# Designing a minibinder for an SDR family oxidoreductase

The target is an SDR family oxidoreductase from Lactobacillaceae.

Target sequence: MKTVLVLGSQKPTARLAIHELSGRDDVHLIELDDEQVDVTYEKTYLPFISDVNIIISFLGPLDVDIAFEGLFDAIRASEVTLTNFVMISTAGIDNEVTGTLQFPAGVSDVNEYLKQQRYAIKVVDEAEIPYTVIRPVTVVDQVAGPVKVYDEGEKMPTGFVSRETVARVAVQSAVEHQYVNQSIGLFQNKKDV

Starting binder sequence: MKDKDEIISYALRLFLRALEKNPEKSKIIKDFLIKLYDIDDPEELKKQFKELRKAFYKVWFDI

Here is the predicted structure of the unmutated complex.
């Protein structure tokens, strides 16, 4: 039995991941909707964090930096041992995208957004736990085609990736430990659209 | 009330990280931190906290 905490549980990509996780007999879900609770506040986590094995974060686009500081304060205070941590970030955080990338609605200052994301990743890295950073290009609902996975440091094209694919990769990363200690870019070729 | 205490605690952490990374440039973070103590208006507190974080990232990422 693995207890999986899903942060940002109301988000469309998170709902797809939760649906997939709910089909697993070996998973117990804790869902945290950041529109209902303050995910930047350490005490938000203290009632349940000691029972958590795996975290999948769909938080964003903004304030992930302060959310992860609060989360990891709670993890340290509770001395919980995580077996995995998966976060959805964005392509473009390491200047790795060739071409113009479209960012989520609500991002008015792209440079600030990217710095918040890079700092949030640093917070996770400093915790010395197994983790995966997923860096999707623009997430869309109706995109066909096989997914391409780009390694950390590898240049990648701008483009689109399906929401279902991002959710699937997040679940595989988290519960099947597919991309441990990796930062992976996700891209799908769009054809016949 | 708790939001201000959390903001102050976080801002102090950022100042200490900036001080370790680049003591000379950390002063602007300290100036923001001092300002936050005197702010009771939630919207102004949120605004100045955002500016502190921006200043911190310039120091942290060396830009």

All structures and binding outcomes here are computed, not measured.

## Around the target's I66 and E69

Binder L14, in helix 1, only grazes target Y119. Were the binder to carry L14->K, how would it fare against the starting sequence?

Prediction: Likely worse. The lysine forms a salt bridge with target E69, but binder Y10 loses its packing there, and binder K54 loses target D109 and E112. The new bridge apparently fails to repay those losses.

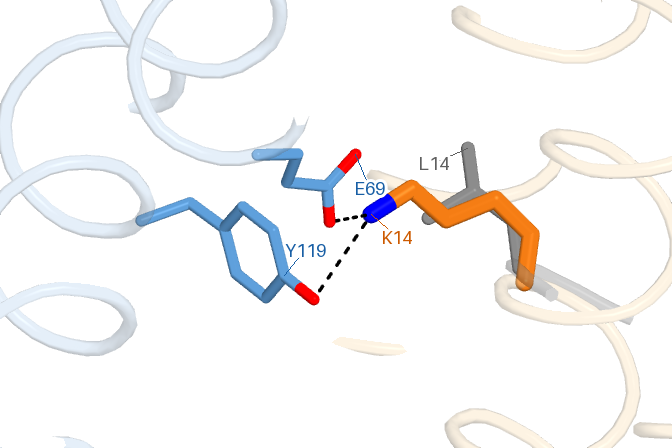
L14->K beside target E69 and Y119, with the old side chain gray, the new one orange and target residues blue. These views use one predicted model apiece and draw its polar contacts as dashes; the text counts only contacts that most of the models share.

Binder R53, in helix 3, forms salt bridges with target D63 and D65 and rests against I66. Is R53->H expected to keep, gain or lose binding?

Prediction: Likely to lose a great deal. The variant has no reliable placement on the target. Histidine, shorter and mostly neutral, probably cannot serve both aspartates.

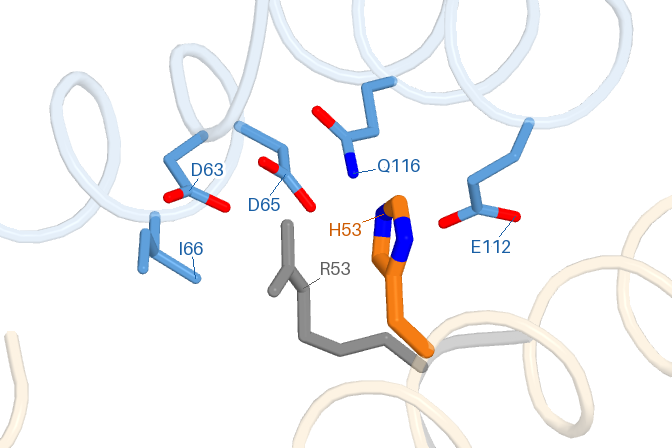
R53->H overlaid on the parent's pose, with target D63, D65 and I66.

## Helix 1 near the target's T40 and Y41

Binder E6 lies against target Y41. Is binding worse after E6->L?

Prediction: No, it is expected to be better, and this becomes the parent sequence, the basis for further replacements. Leucine also lies against Y41 and plausibly suits the aromatic ring better than a charged group does. Binder Y10 gains a hydrogen bond to the backbone of target G70, while binder K54 loses its bridge to target D109.

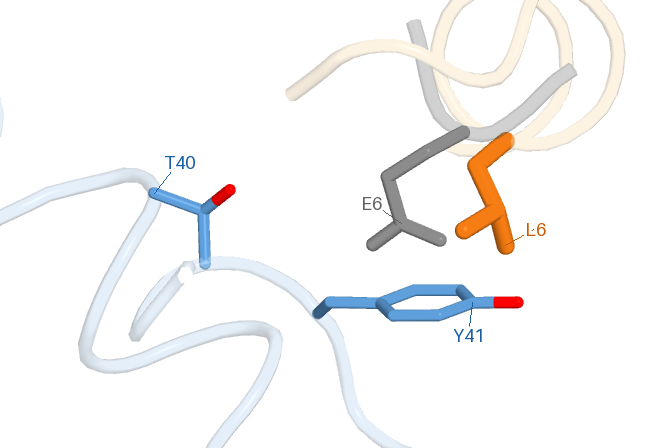
E6->L beside target T40 and Y41.

Binder Y10 now touches target E69 and hydrogen-bonds to the G70 backbone. Would Y10->L make binding worse or better?

Prediction: Far worse. Leucine only brushes target I66 and E69. With neither a ring nor a polar group, it probably fits poorly where a backbone hydrogen bond is available.

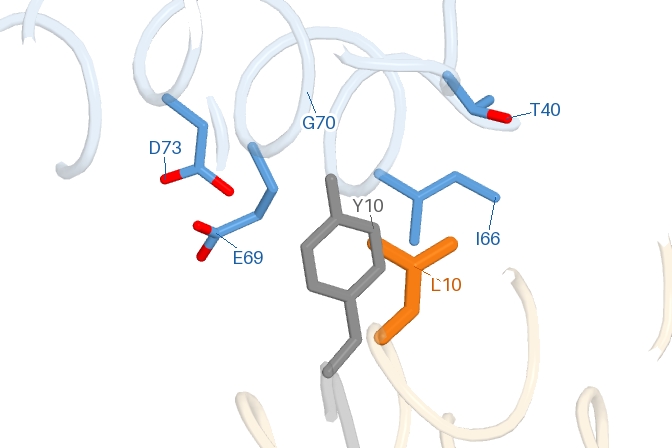
Y10->L with target I66, E69 and G70.

The parent sequence still has Y10 against target E69 and G70. Which binds more strongly, the parent or Y10->H?

Prediction: The variant appears stronger and becomes the parent sequence. Histidine hydrogen-bonds to the backbone of target T40 and nestles against T40 and I66. Like tyrosine, it offers a ring and a polar group, and its smaller size may fit better.

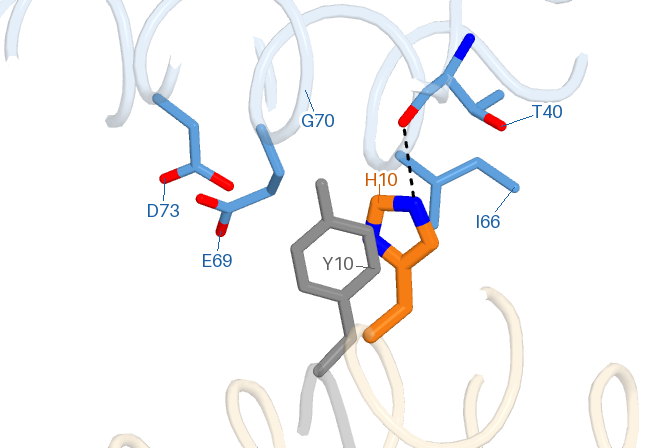
Y10->H with target T40, I66, E69 and G70.

## The face of helix 3

Binder R53 still pairs with target D63 and D65 and touches I66. A design must at least match the parent sequence: does R53->E clear that bar?

Prediction: No, it falls far short, with no dependable pose. A negative charge facing two aspartates probably turns attraction into repulsion.

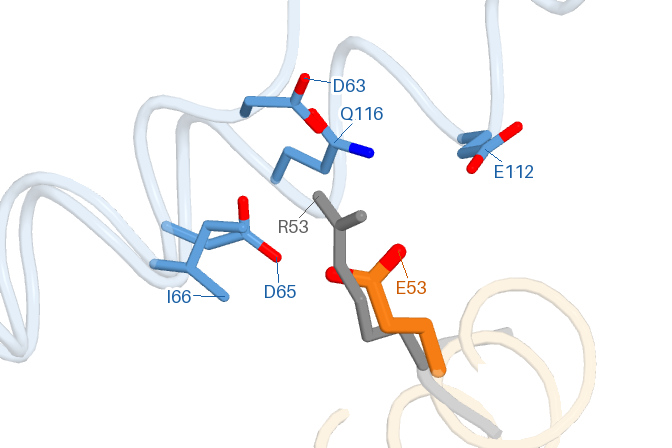
R53->E overlaid on the parent's pose, with target D63, D65 and I66.

Binder F49 sits against target I66. How would a design carrying F49->V fare against the parent sequence?

Prediction: Likely much worse. Valine makes no lasting contact and seems too short to reach I66. Binder R13 also loses its bridge to target E69, while binder L14 and K54 slip off target Y119 and E112, respectively.

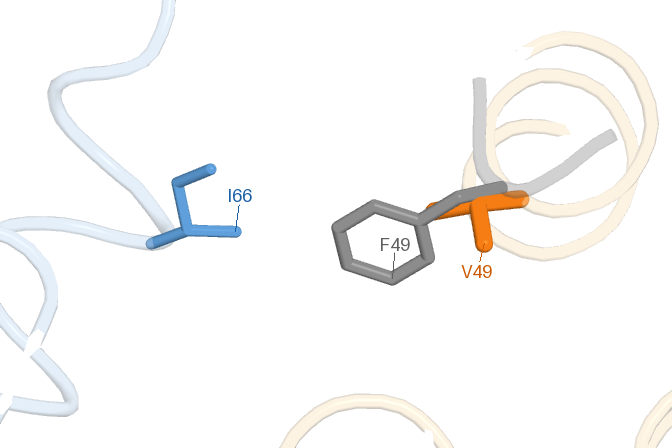
F49->V beside target I66.

Binder F61 leans on target K115 and R118. Should F61->M keep, gain or lose binding?

Prediction: Likely to lose heavily. Methionine touches the same residues, though binder R53 and K54 lose their packing on target I66 and E112, respectively. The local contacts do not explain so large a drop; a rigid ring may brace the helix better.

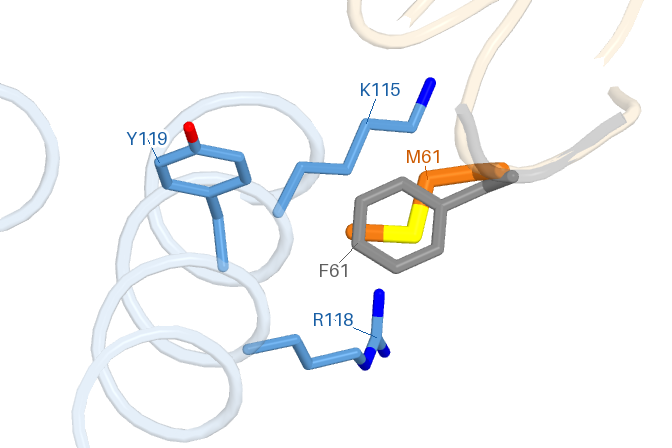
F61->M with target K115, R118 and Y119.

Binder F56 rests on target Y119. Does F56->L bind worse than the parent sequence?

Prediction: Yes, far worse in the model. The binder adopts a different pose, in which leucine has no stable contact with the target. Contact between the two aromatic rings may help hold the original orientation.

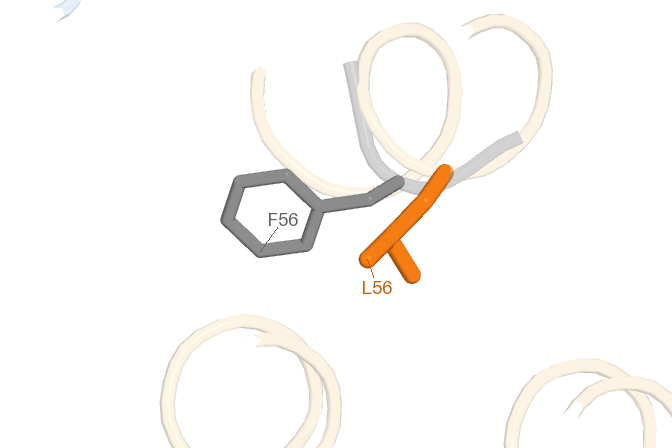
F56->L with the parent binder overlaid on the variant's pose and no target residue near enough to draw.

Binder R53 retains its bridges to target D63 and D65 and its contact with I66. Would R53->Y make binding worse or better?

Prediction: Much worse, and the variant's placement is uncertain. Histidine, glutamate and tyrosine all lack a long, positively charged side chain, which suggests that this is what the aspartates need.

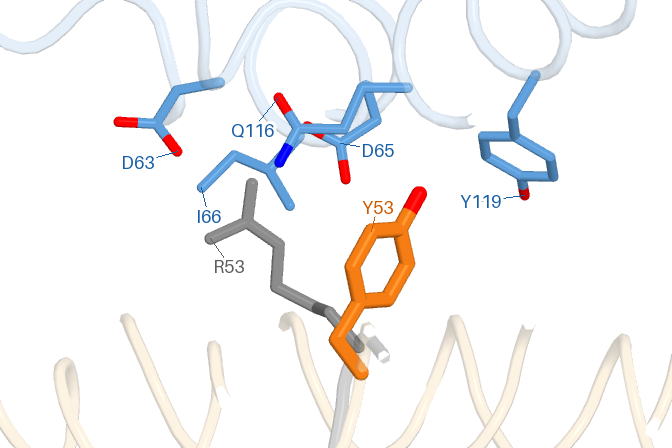
R53->Y overlaid on the parent's pose, with target D63, D65 and I66.

## Helix 1 and the C-terminal region

Binder R17, in helix 1, lies along target Y119, hydrogen-bonds to it and forms a salt bridge with E126. Which binds more strongly, R17->V or the parent sequence?

Prediction: The parent, by a wide margin. Valine scarcely reaches target Y119, and binder R53 loses contact with target I66. A short, nonpolar side chain cannot supply arginine's polar bonds, which likely explains the drop.

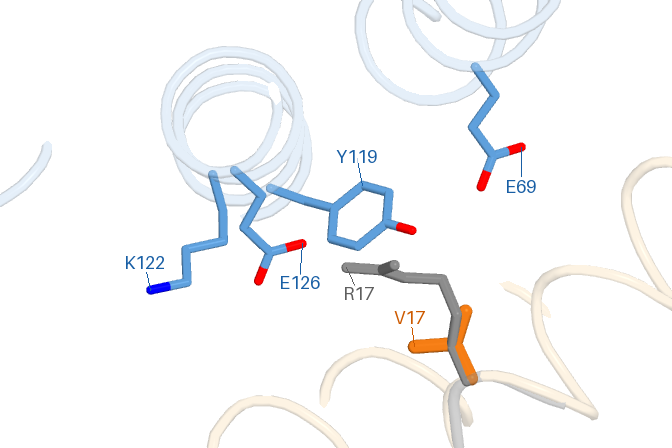
R17->V with target Y119, K122 and E126.

Binder L6 lies against target Y41. Does L6->E at least match the parent sequence?

Prediction: No, it falls short. Glutamate still touches Y41, so the difference probably lies in the chemistry of that contact. The preference for leucine holds with either tyrosine or histidine at binder position 10.

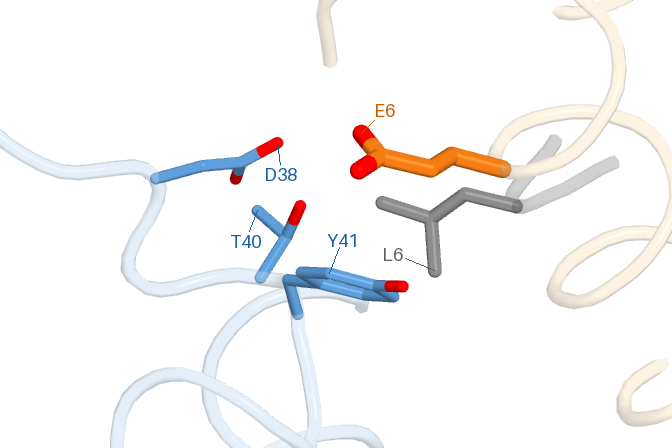
L6->E with target D38, T40 and Y41.

Binder K54, in helix 3, rests against target E112. Were the binder to carry K54->Q, how would it fare?

Prediction: Likely worse than the parent sequence. Glutamine hardly meets E112, binder R13 loses its bridge to target E69, and binder W60 leaves target K122. Lysine's length and charge probably suit this acidic patch better.

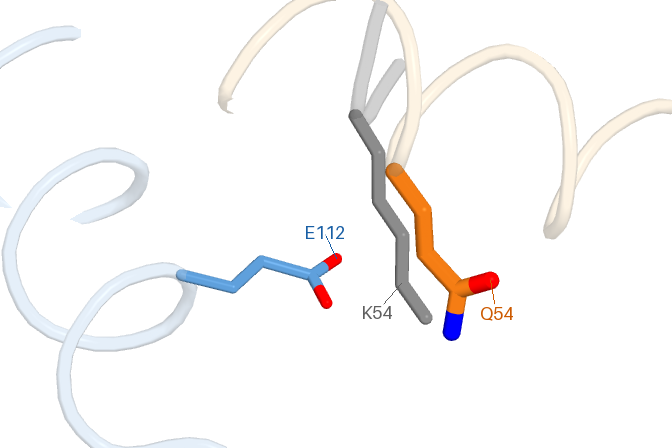
K54->Q beside target E112.

Binder R17 still engages target Y119 and E126. Is R17->Y expected to keep, gain or lose binding?

Prediction: Likely to lose a great deal, with no trustworthy pose emerging. Tyrosine has more bulk than valine, but neither can form a salt bridge with E126, so charge and reach seem to matter together.

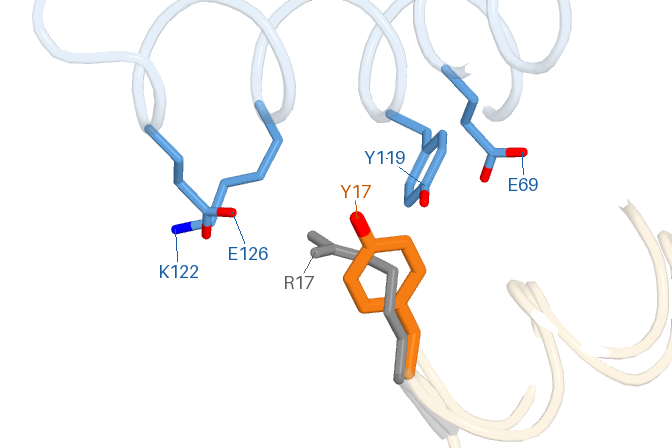
R17->Y with target Y119, K122 and E126.

Binder I63, in the C-terminal loop, makes only glancing contact with target K115. Is binding worse after I63->E?

Prediction: No, it is expected to be better, and the replacement is kept. Glutamate forms a salt bridge with K115, and binder K54 regains its bridge to target D109. An acid plausibly suits this lysine better than a loosely placed hydrophobic group.

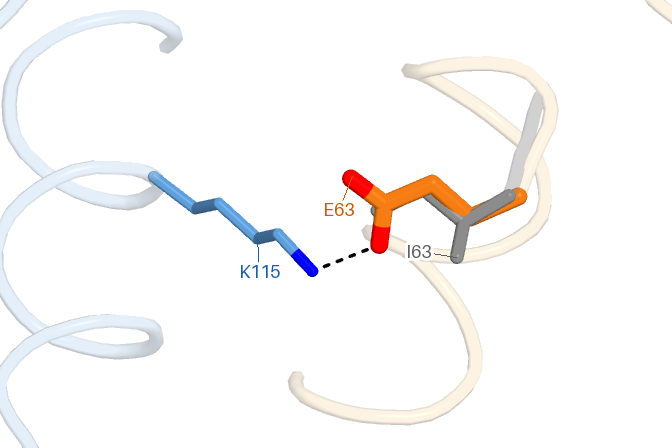
I63->E beside target K115.

## What the target wants

The best design carries E6->L + Y10->H + I63->E. It is predicted to bind far better than the starting sequence, with a confidently modelled interface.

Final binder sequence: MKDKDLIISHALRLFLRALEKNPEKSKIIKDFLIKLYDIDDPEELKKQFKELRKAFYKVWFDE

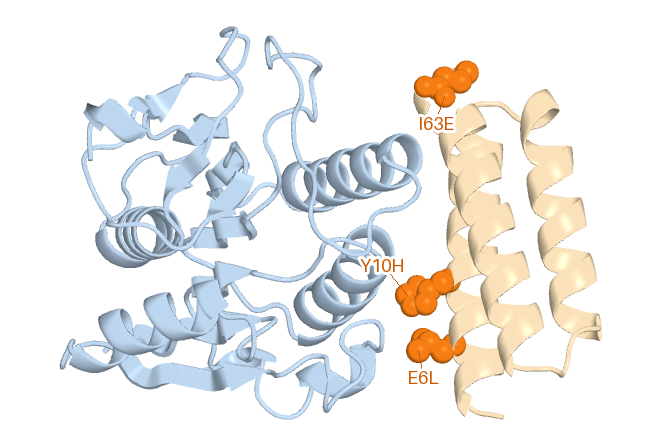
The final complex, with the target pale blue, the binder pale orange and the side chains that differ from the start as orange spheres.

The predictions favor matched charges: binder R53 for target D63 and D65, binder R17 for target E126 and Y119, binder K54 for target D109 and E112, and binder E63 for target K115.

They also favor phenylalanine at binder positions 49, 56 and 61, against target I66, Y119 and the K115/R118 pair, respectively. In helix 1, leucine at position 6 suits target Y41, and a polar ring at position 10, preferably histidine, reaches the target's backbone. Binder R13, Y57 and W60 also contact the target but are never replaced, so their preferences are untested.

The predictions argue against removing the positive charges at binder positions 17, 53 and 54, swapping the interface rings for aliphatic side chains, or placing lysine at position 14, where a new salt bridge comes with the loss of existing contacts.